User: What chemical problem does this site pose for a nanobody?

Model: The target is 7-cyano-7-deazaguanine synthase from Methanocorpusculaceae. The site spans helices and a loop, mixing nonpolar and charged side chains, so a binder must fit an uneven surface while repaying the cost of stripping water from polar groups. Every structure and binding outcome here is a prediction from a modelled interface, not a measurement.

User: Here is the target: MTLSEILREHSSALVALSGGTDSMTLLAAFVKEGLPVCAATIRSEFTPPDEATRAEHFARRLGVNWRVIDVSVLSEERLQFNPPDRCYICKKLIMTKILEAADGKTVCDGTHADDAAEERPGRKALTELGIVSPFTLAGIGKKEIISLAKELGVPVIPSSSCLATRIPFGEEITEDSLKKIAEAESFLREKGITGMLRVRLSSGRAVIETENNEKARAELYADDLKTIGFSTIAFREYKTGGGNSWNRIEQ

Here is the starting nanobody, numbered sequentially like the target: EVQLVESGGGLVQPGRSLTLSCAASGHILFLYIVGWYRQAPGKQRELVAAIVLRSTTYADSVKGRFTISRDNAKNSIYLQMNSLRPEDTALYYCAREFLFGDGIPDVWGQGTQVTVSS

Here is the predicted structure of the unmutated complex.
Amino acid sequence: MTLSEILREHSSALVALSGGTDSMTLLAAFVKEGLPVCAATIRSEFTPPDEATRAEHFARRLGVNWRVIDVSVLSEERLQFNPPDRCYICKKLIMTKILEAADGKTVCDGTHADDAAEERPGRKALTELGIVSPFTLAGIGKKEIISLAKELGVPVIPSSSCLATRIPFGEEITEDSLKKIAEAESFLREKGITGMLRVRLSSGRAVIETENNEKARAELYADDLKTIGFSTIAFREYKTGGGNSWNRIEQ
Amino acid sequence: EVQLVESGGGLVQPGRSLTLSCAASGHILFLYIVGWYRQAPGKQRELVAAIVLRSTTYADSVKGRFTISRDNAKNSIYLQMNSLRPEDTALYYCAREFLFGDGIPDVWGQGTQVTVSS
């Protein structure tokens, strides 16, 4: 089935809008088809601060009814020490809240065919909750979403995962550590870092990961970053899956 | 590649009407602001009218006289100009601007001349 045919089968949908390219492209596709659609954004301790603002701005400019749903994920004891199944637990918690707010509407998300093929832990939660993933159903992967985003005039944004990925599995997640991570990432964005950016944090030690061509620019701000309250600061090239390589952060 | 081609300009008497067309190649109109601009000799280029989604805006000097519209099937934008005045004489350009961008159009047409004189 084409994407257009799939969207029409799920009209009057609520889109889980994260402020990333995939979910924004999905929302724009509904609007282009002239289909009734609204959007909701989860805001939690794990949410990068720019995402909710970007999601709100995008939905408002499209004339789509939008709401934010505030969820405390740190109130869930299972998440406090960053367990290996964090993404499943967190996704199930937050998407259950979106389903409760949907008032019977179909909930759609931006999961695409490449994500589905990778068997990601968060996807299991979506399947169990009956979340519809139109890009997955249409066989549309990441490259096709980027092409559609450009065609539709949707901003293409570097991937940004939840803030918990900046902390090693098994280490305590605190509001203070998440606040420091968010502050450092926001500061570097303001100073012109535009590509992939992750401020990894373990026991007060920060590792700033950027694209290699932006690393020298980020290093200019090492002293400013120390004022946030990190005990040490290091810089390295971003690599996909870098959260799993925390063991390589040696003093 | 996106191209914008204006047509419909010409010489016209004051008080008459003229319709400008802007035809676009490719898929360029959905989440883009498409506008008509004009530049009279010796003056700065100014926005005349713009359209994005269902929203329109007009310069004060043309409100009530000019109407911008869109035909999605033809991938075209029109400017209906009624009650033309000599001060409407200018080179008229179609341009697009990214809705979520920095306010600078990224594609311009070549322009079509409108001359209003007796």

What does the nanobody replacement L29S do?

Model: L29 sits in CDR1, the first binding loop. The starting design has no reliable placement on the target, so its contacts are unknown. This mutant is inferior by the score, and the start remains the current lead. Serine's position is uncertain too, leaving the result unexplained.

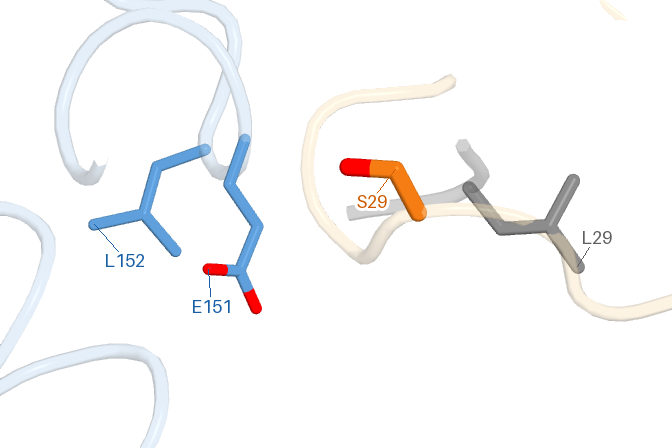
L29S is shown near target E151 and L152, with the old side chain gray, the new one orange and target residues blue. Dashes in these pictures mark polar contacts in a single prediction; the discussion ignores those that don't recur across predictions.

User: What about F30D+Y32E?

Model: Two CDR1 aromatics with unknown partners become acids. The modelled interaction gets weaker, and no dependable pose emerges. Losing nonpolar surface or adding negative charge could be responsible.

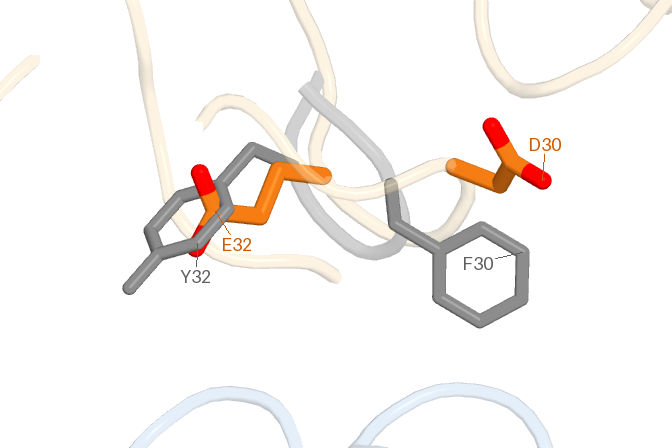
F30D+Y32E is shown with the old binder laid onto the new pose.

User: And F30M alone?

Model: The same ring becomes a flexible, sulfur-containing chain. This is predicted to weaken binding. Placement stays uncertain, but the result suggests that hydrophobicity alone does not substitute for phenylalanine's shape.

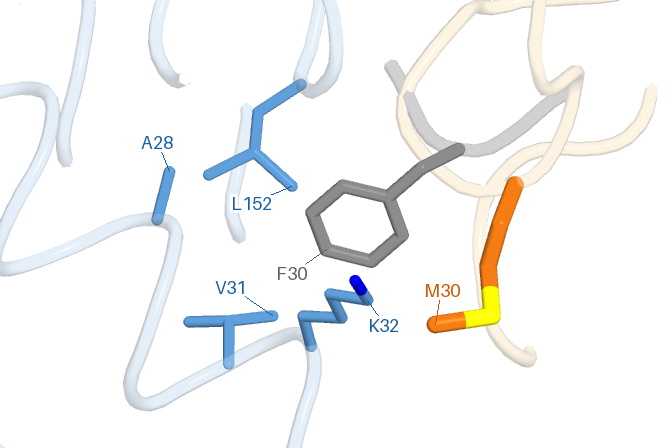
F30M is shown with target A28, V31, K32 and L152.

User: How does Y32I+L53T fare?

Model: It puts beta-branched side chains at two positions with unknown contacts, in CDR1 and CDR2. The mutant is inferior to the start by the score. Without a trustworthy pose, there is no structural explanation.

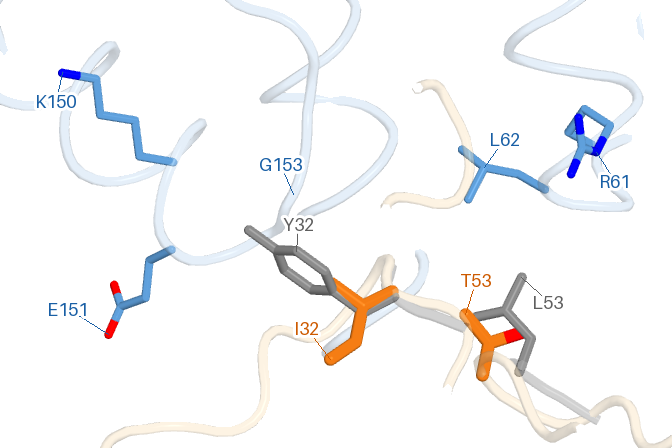
Y32I+L53T appears with target R61, L62, K150, E151 and G153.

User: What happens with L31W+F98L?

Model: CDR1 gains a bulky ring and CDR3 loses one, neither old residue having established partners. Predicted binding weakens. The pose is unresolved, so crowding by tryptophan is only a possibility.

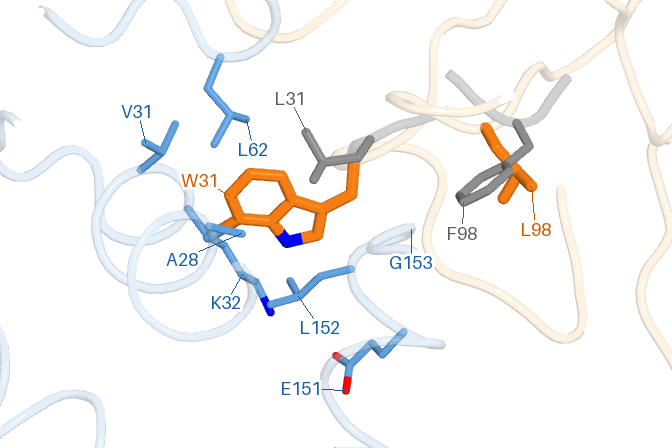
L31W+F98L appears among target residues including V31, L62 and L152.

User: And H27F+L31F?

Model: Two CDR1 residues, again with unknown contacts, become phenylalanine. The modelled interaction gets weaker and the placement remains doubtful. Extra aromatic surface is apparently not enough.

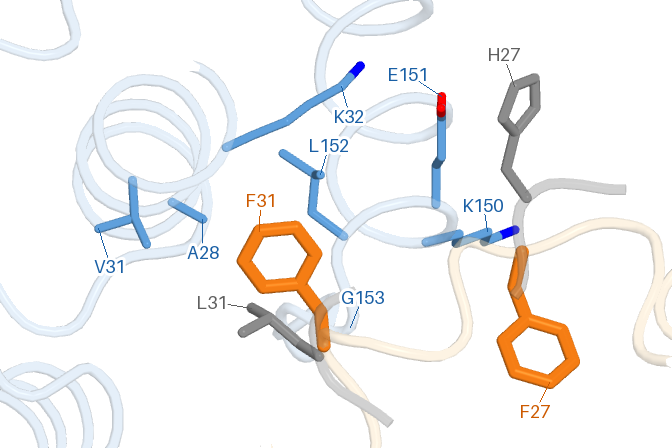
H27F+L31F is drawn with target residues including K32, E151 and L152.

User: What if L31F comes as L31F+F98G?

Model: Now the CDR3 ring gives way to glycine as well. This is inferior by the score, with no settled pose. Glycine may loosen the loop, although every mutant so far with an enlarged residue 31 fares worse, so either replacement could matter.

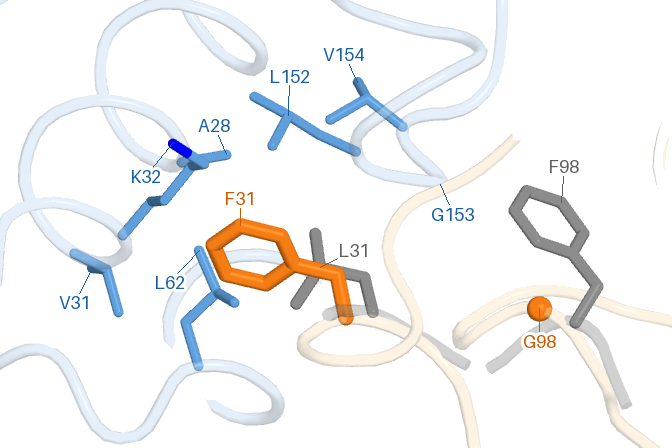
L31F+F98G is drawn with target residues including L62, L152, G153 and V154.

User: What does L99A do?

Model: It trims a CDR3 leucine, whose partners are undetermined, to a methyl group. This is predicted to weaken binding. The mutant cannot be placed reliably, but lost nonpolar bulk is a plausible cause.

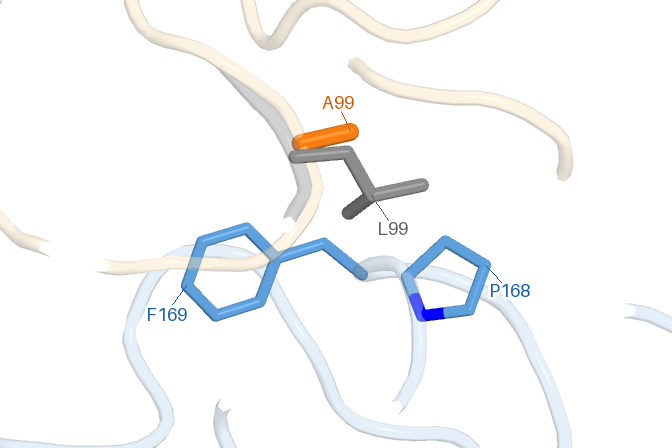
L99A is shown near target P168 and F169, with the old binder laid onto the new pose.

User: And F30N?

Model: The CDR1 ring becomes a small polar amide. The modelled interaction gets weaker, so the start is still the current lead. No firm contacts are available, but with methionine also inferior, position 30 seems to prefer its ring.

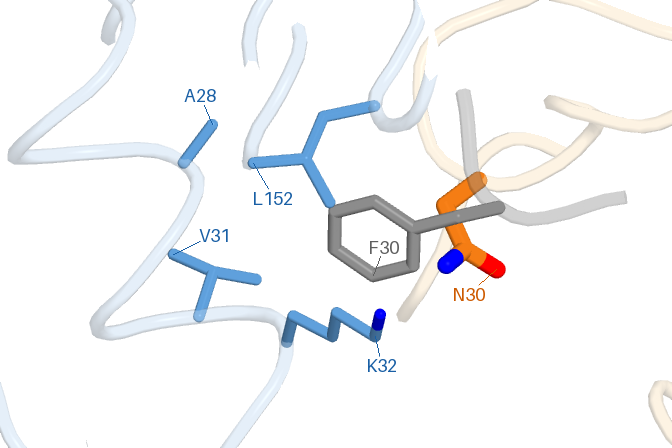
F30N appears beside target A28, V31, K32 and L152.

User: What about S55E+F98P?

Model: A CDR2 serine becomes glutamate and the CDR3 phenylalanine becomes proline, with neither old residue's contacts known. The mutant is far superior by the score and becomes the current lead, carrying both replacements forward.

The nanobody now has a defined pose, in which its E55 forms a salt bridge with target R61, while P98 makes no lasting contact. The charge pair may anchor CDR2, and proline's restricted backbone may help shape CDR3, but their contributions cannot be separated here.

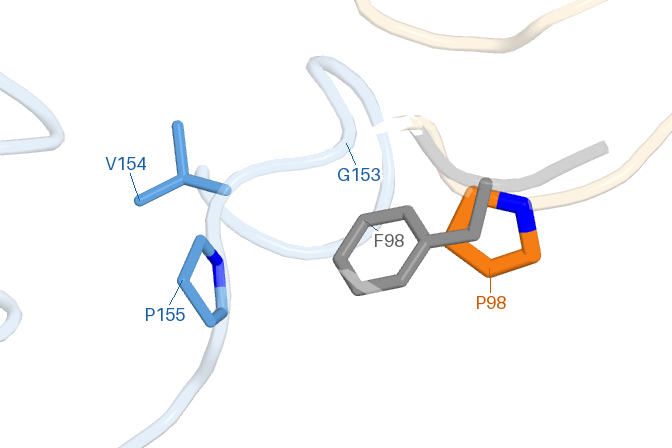
F98P is shown with target G153, V154 and P155.

User: How does I28H+E55Q compare?

Model: In the current lead, I28 of CDR1 rests against target K32 and E151, and E55 pairs with target R61. The replacements are predicted to weaken binding and are dropped.

H28 keeps both neighbours and adds a hydrogen bond to target E151, which binder H27 now touches too. Q55 hydrogen-bonds to target R61 but has no charge. Losing the salt bridge plausibly outweighs the added contacts, though histidine may carry its own cost.

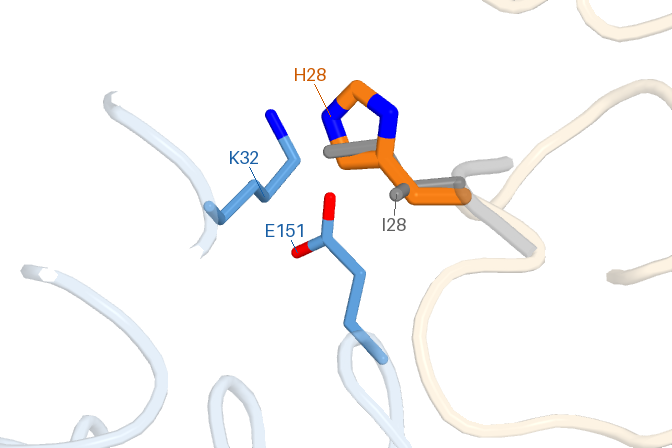
I28H is shown beside target K32 and E151.

User: What does Y32F do?

Model: Binder Y32 lies against target G153 and hydrogen-bonds to the backbone of target K150. With its hydroxyl removed, the modelled interaction gets stronger, and this mutant becomes the current lead.

F32 keeps the G153 contact without the hydrogen bond, and binder H27 gains contact with target E151. Perhaps the hydroxyl costs more to dehydrate than its bond repays, or its removal lets CDR1 settle better.

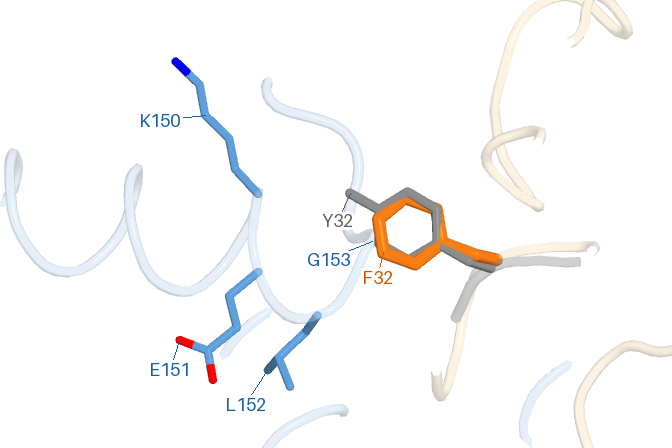
Y32F appears with target K150, E151, L152 and G153.

User: And L29F+F100Y?

Model: Binder L29 only grazes target L152, whereas F100 in CDR3 nestles among target H57, F58, R61, L62 and P155. The mutant is far inferior by the score and is set aside. It has no dependable pose. A hydroxyl may be unwelcome in the largely nonpolar surroundings of position 100, or the larger residue 29 may disturb CDR1.

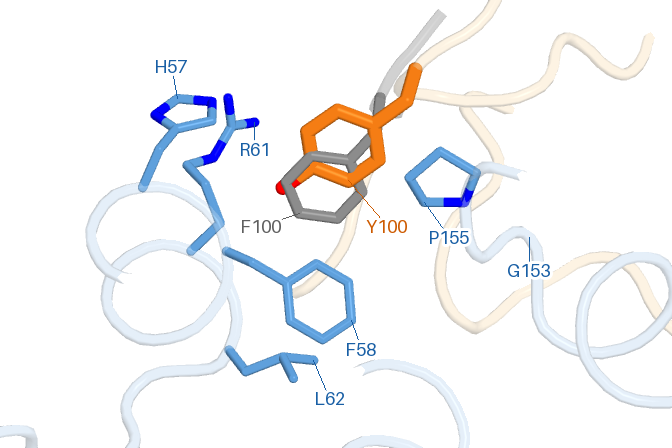
F100Y is drawn with target H57, F58, R61, L62, G153 and P155.

User: What happens with F32N+F100I?

Model: This removes both the ring on target G153 and the ring in the cluster around target F58. Predicted binding weakens sharply, and the current lead stands. The placement becomes uncertain. Asparagine is small and polar and isoleucine is branched, so probably neither reproduces a flat ring's packing, though the blame cannot be divided.

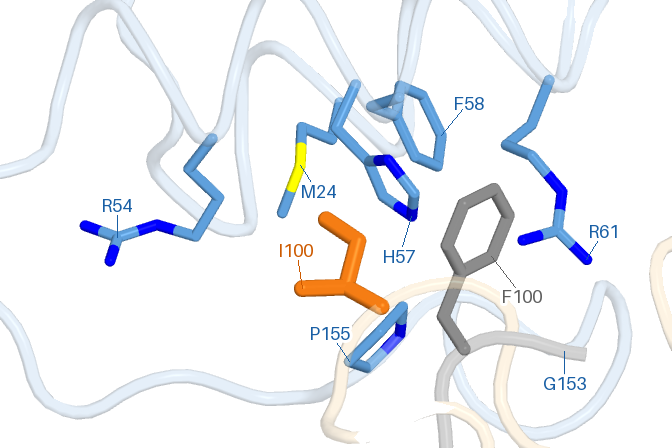
F100I appears among target residues including H57, F58, R61 and P155.

User: And E55Y+F100S?

Model: Both old residues meet target R61, E55 through charge and F100 as part of its wider packing. The modelled interaction gets much weaker, and neither replacement is kept. No reliable pose remains, plausibly because the salt bridge and a large nonpolar side chain disappear together.

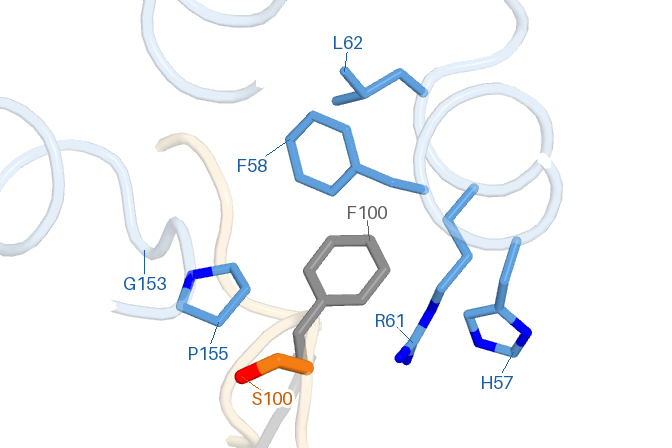
F100S is shown with target H57, F58, R61, L62, G153 and P155.

User: How does H27F+I104T fare?

Model: H27 in CDR1 leans on target E151, while I104 in CDR3 has no consistent target partner. The pair is predicted to strengthen binding, and both replacements join the current lead.

F27 only brushes E151, and T104 makes no stable contact. The gains lie elsewhere: binder I28 gains packing and a backbone-to-backbone hydrogen bond with target E151, and packing against target L152 passes from binder L31 to F32. This suggests that CDR1 shifts into a better fit, though either replacement could be responsible.

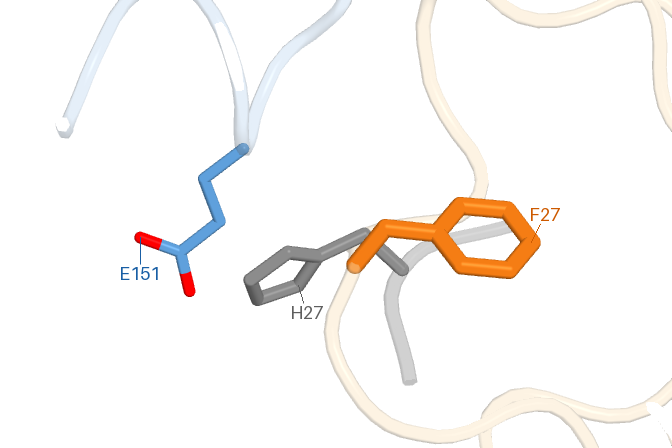
H27F is shown beside target E151.

User: What about F32Q+L99Q?

Model: Binder F32 covers target L152 and G153, and L99 lies against target R61. With glutamine at both positions, the mutant is far inferior by the score and is not kept. Its placement is unresolved, but polar amides are probably poor substitutes for this nonpolar packing.

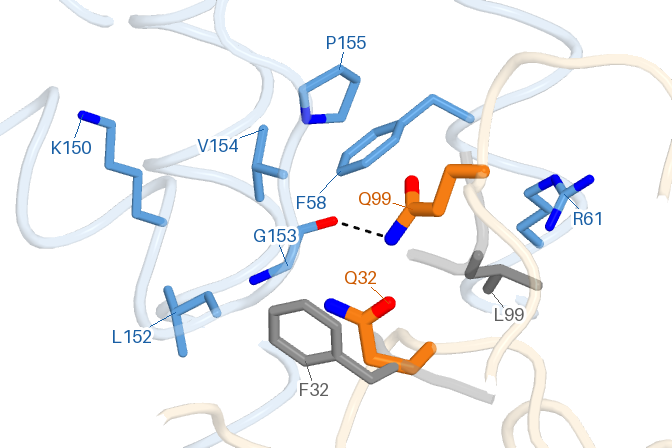
F32Q+L99Q appears with target residues including R61, L152 and G153.

User: Which design ranks highest overall?

Model: The one carrying H27F+Y32F+S55E+F98P+I104T. It is far superior to the start by the score, and its interface is confidently predicted.

Its sequence is: EVQLVESGGGLVQPGRSLTLSCAASGFILFLFIVGWYRQAPGKQRELVAAIVLRETTYADSVKGRFTISRDNAKNSIYLQMNSLRPEDTALYYCAREPLFGDGTPDVWGQGTQVTVSS

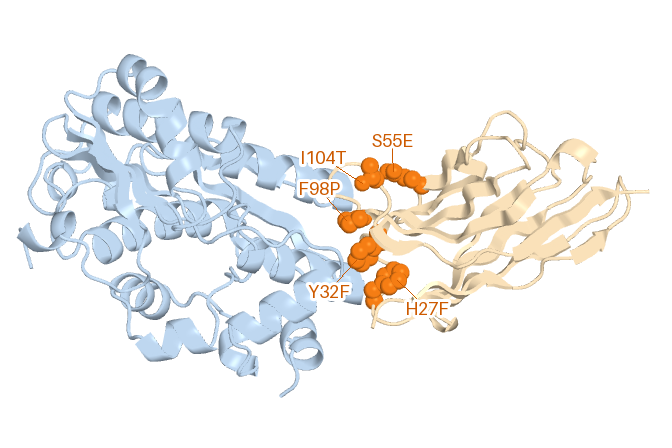
The whole complex shows the target in pale blue and the binder in pale orange, with side chains that differ from the start as orange spheres.

User: So what does this target want from a binder?

Model: The predictions favor nonpolar packing from CDR1 and CDR3, supported by backbone hydrogen bonds and a charge pair.

In CDR1, I28 lies against target K32 and E151, and F30 against target A28, V31, K32 and L152. Binder L31 meets target F58, L62 and G153, while F32 covers target L152 and G153. The backbones of binder I28 and L31 bond to those of target E151 and L152, respectively. Single replacements favor phenylalanine over methionine or asparagine at 30, and over tyrosine at 32.

Around target R61, the predictions favor an acid at binder position 55, leucine at 99 and phenylalanine at 100, whose ring also reaches target H57, F58, L62 and P155. Binder F27, P98 and T104 belong to the favored combination despite little or no direct contact, but none is assessed alone.

The predictions argue against shrinking binder L29 or L99. On the less specific evidence of paired replacements, they also argue against enlarging L31, removing the charge at 55, putting acids or amides at 32, or exchanging F100, even for tyrosine.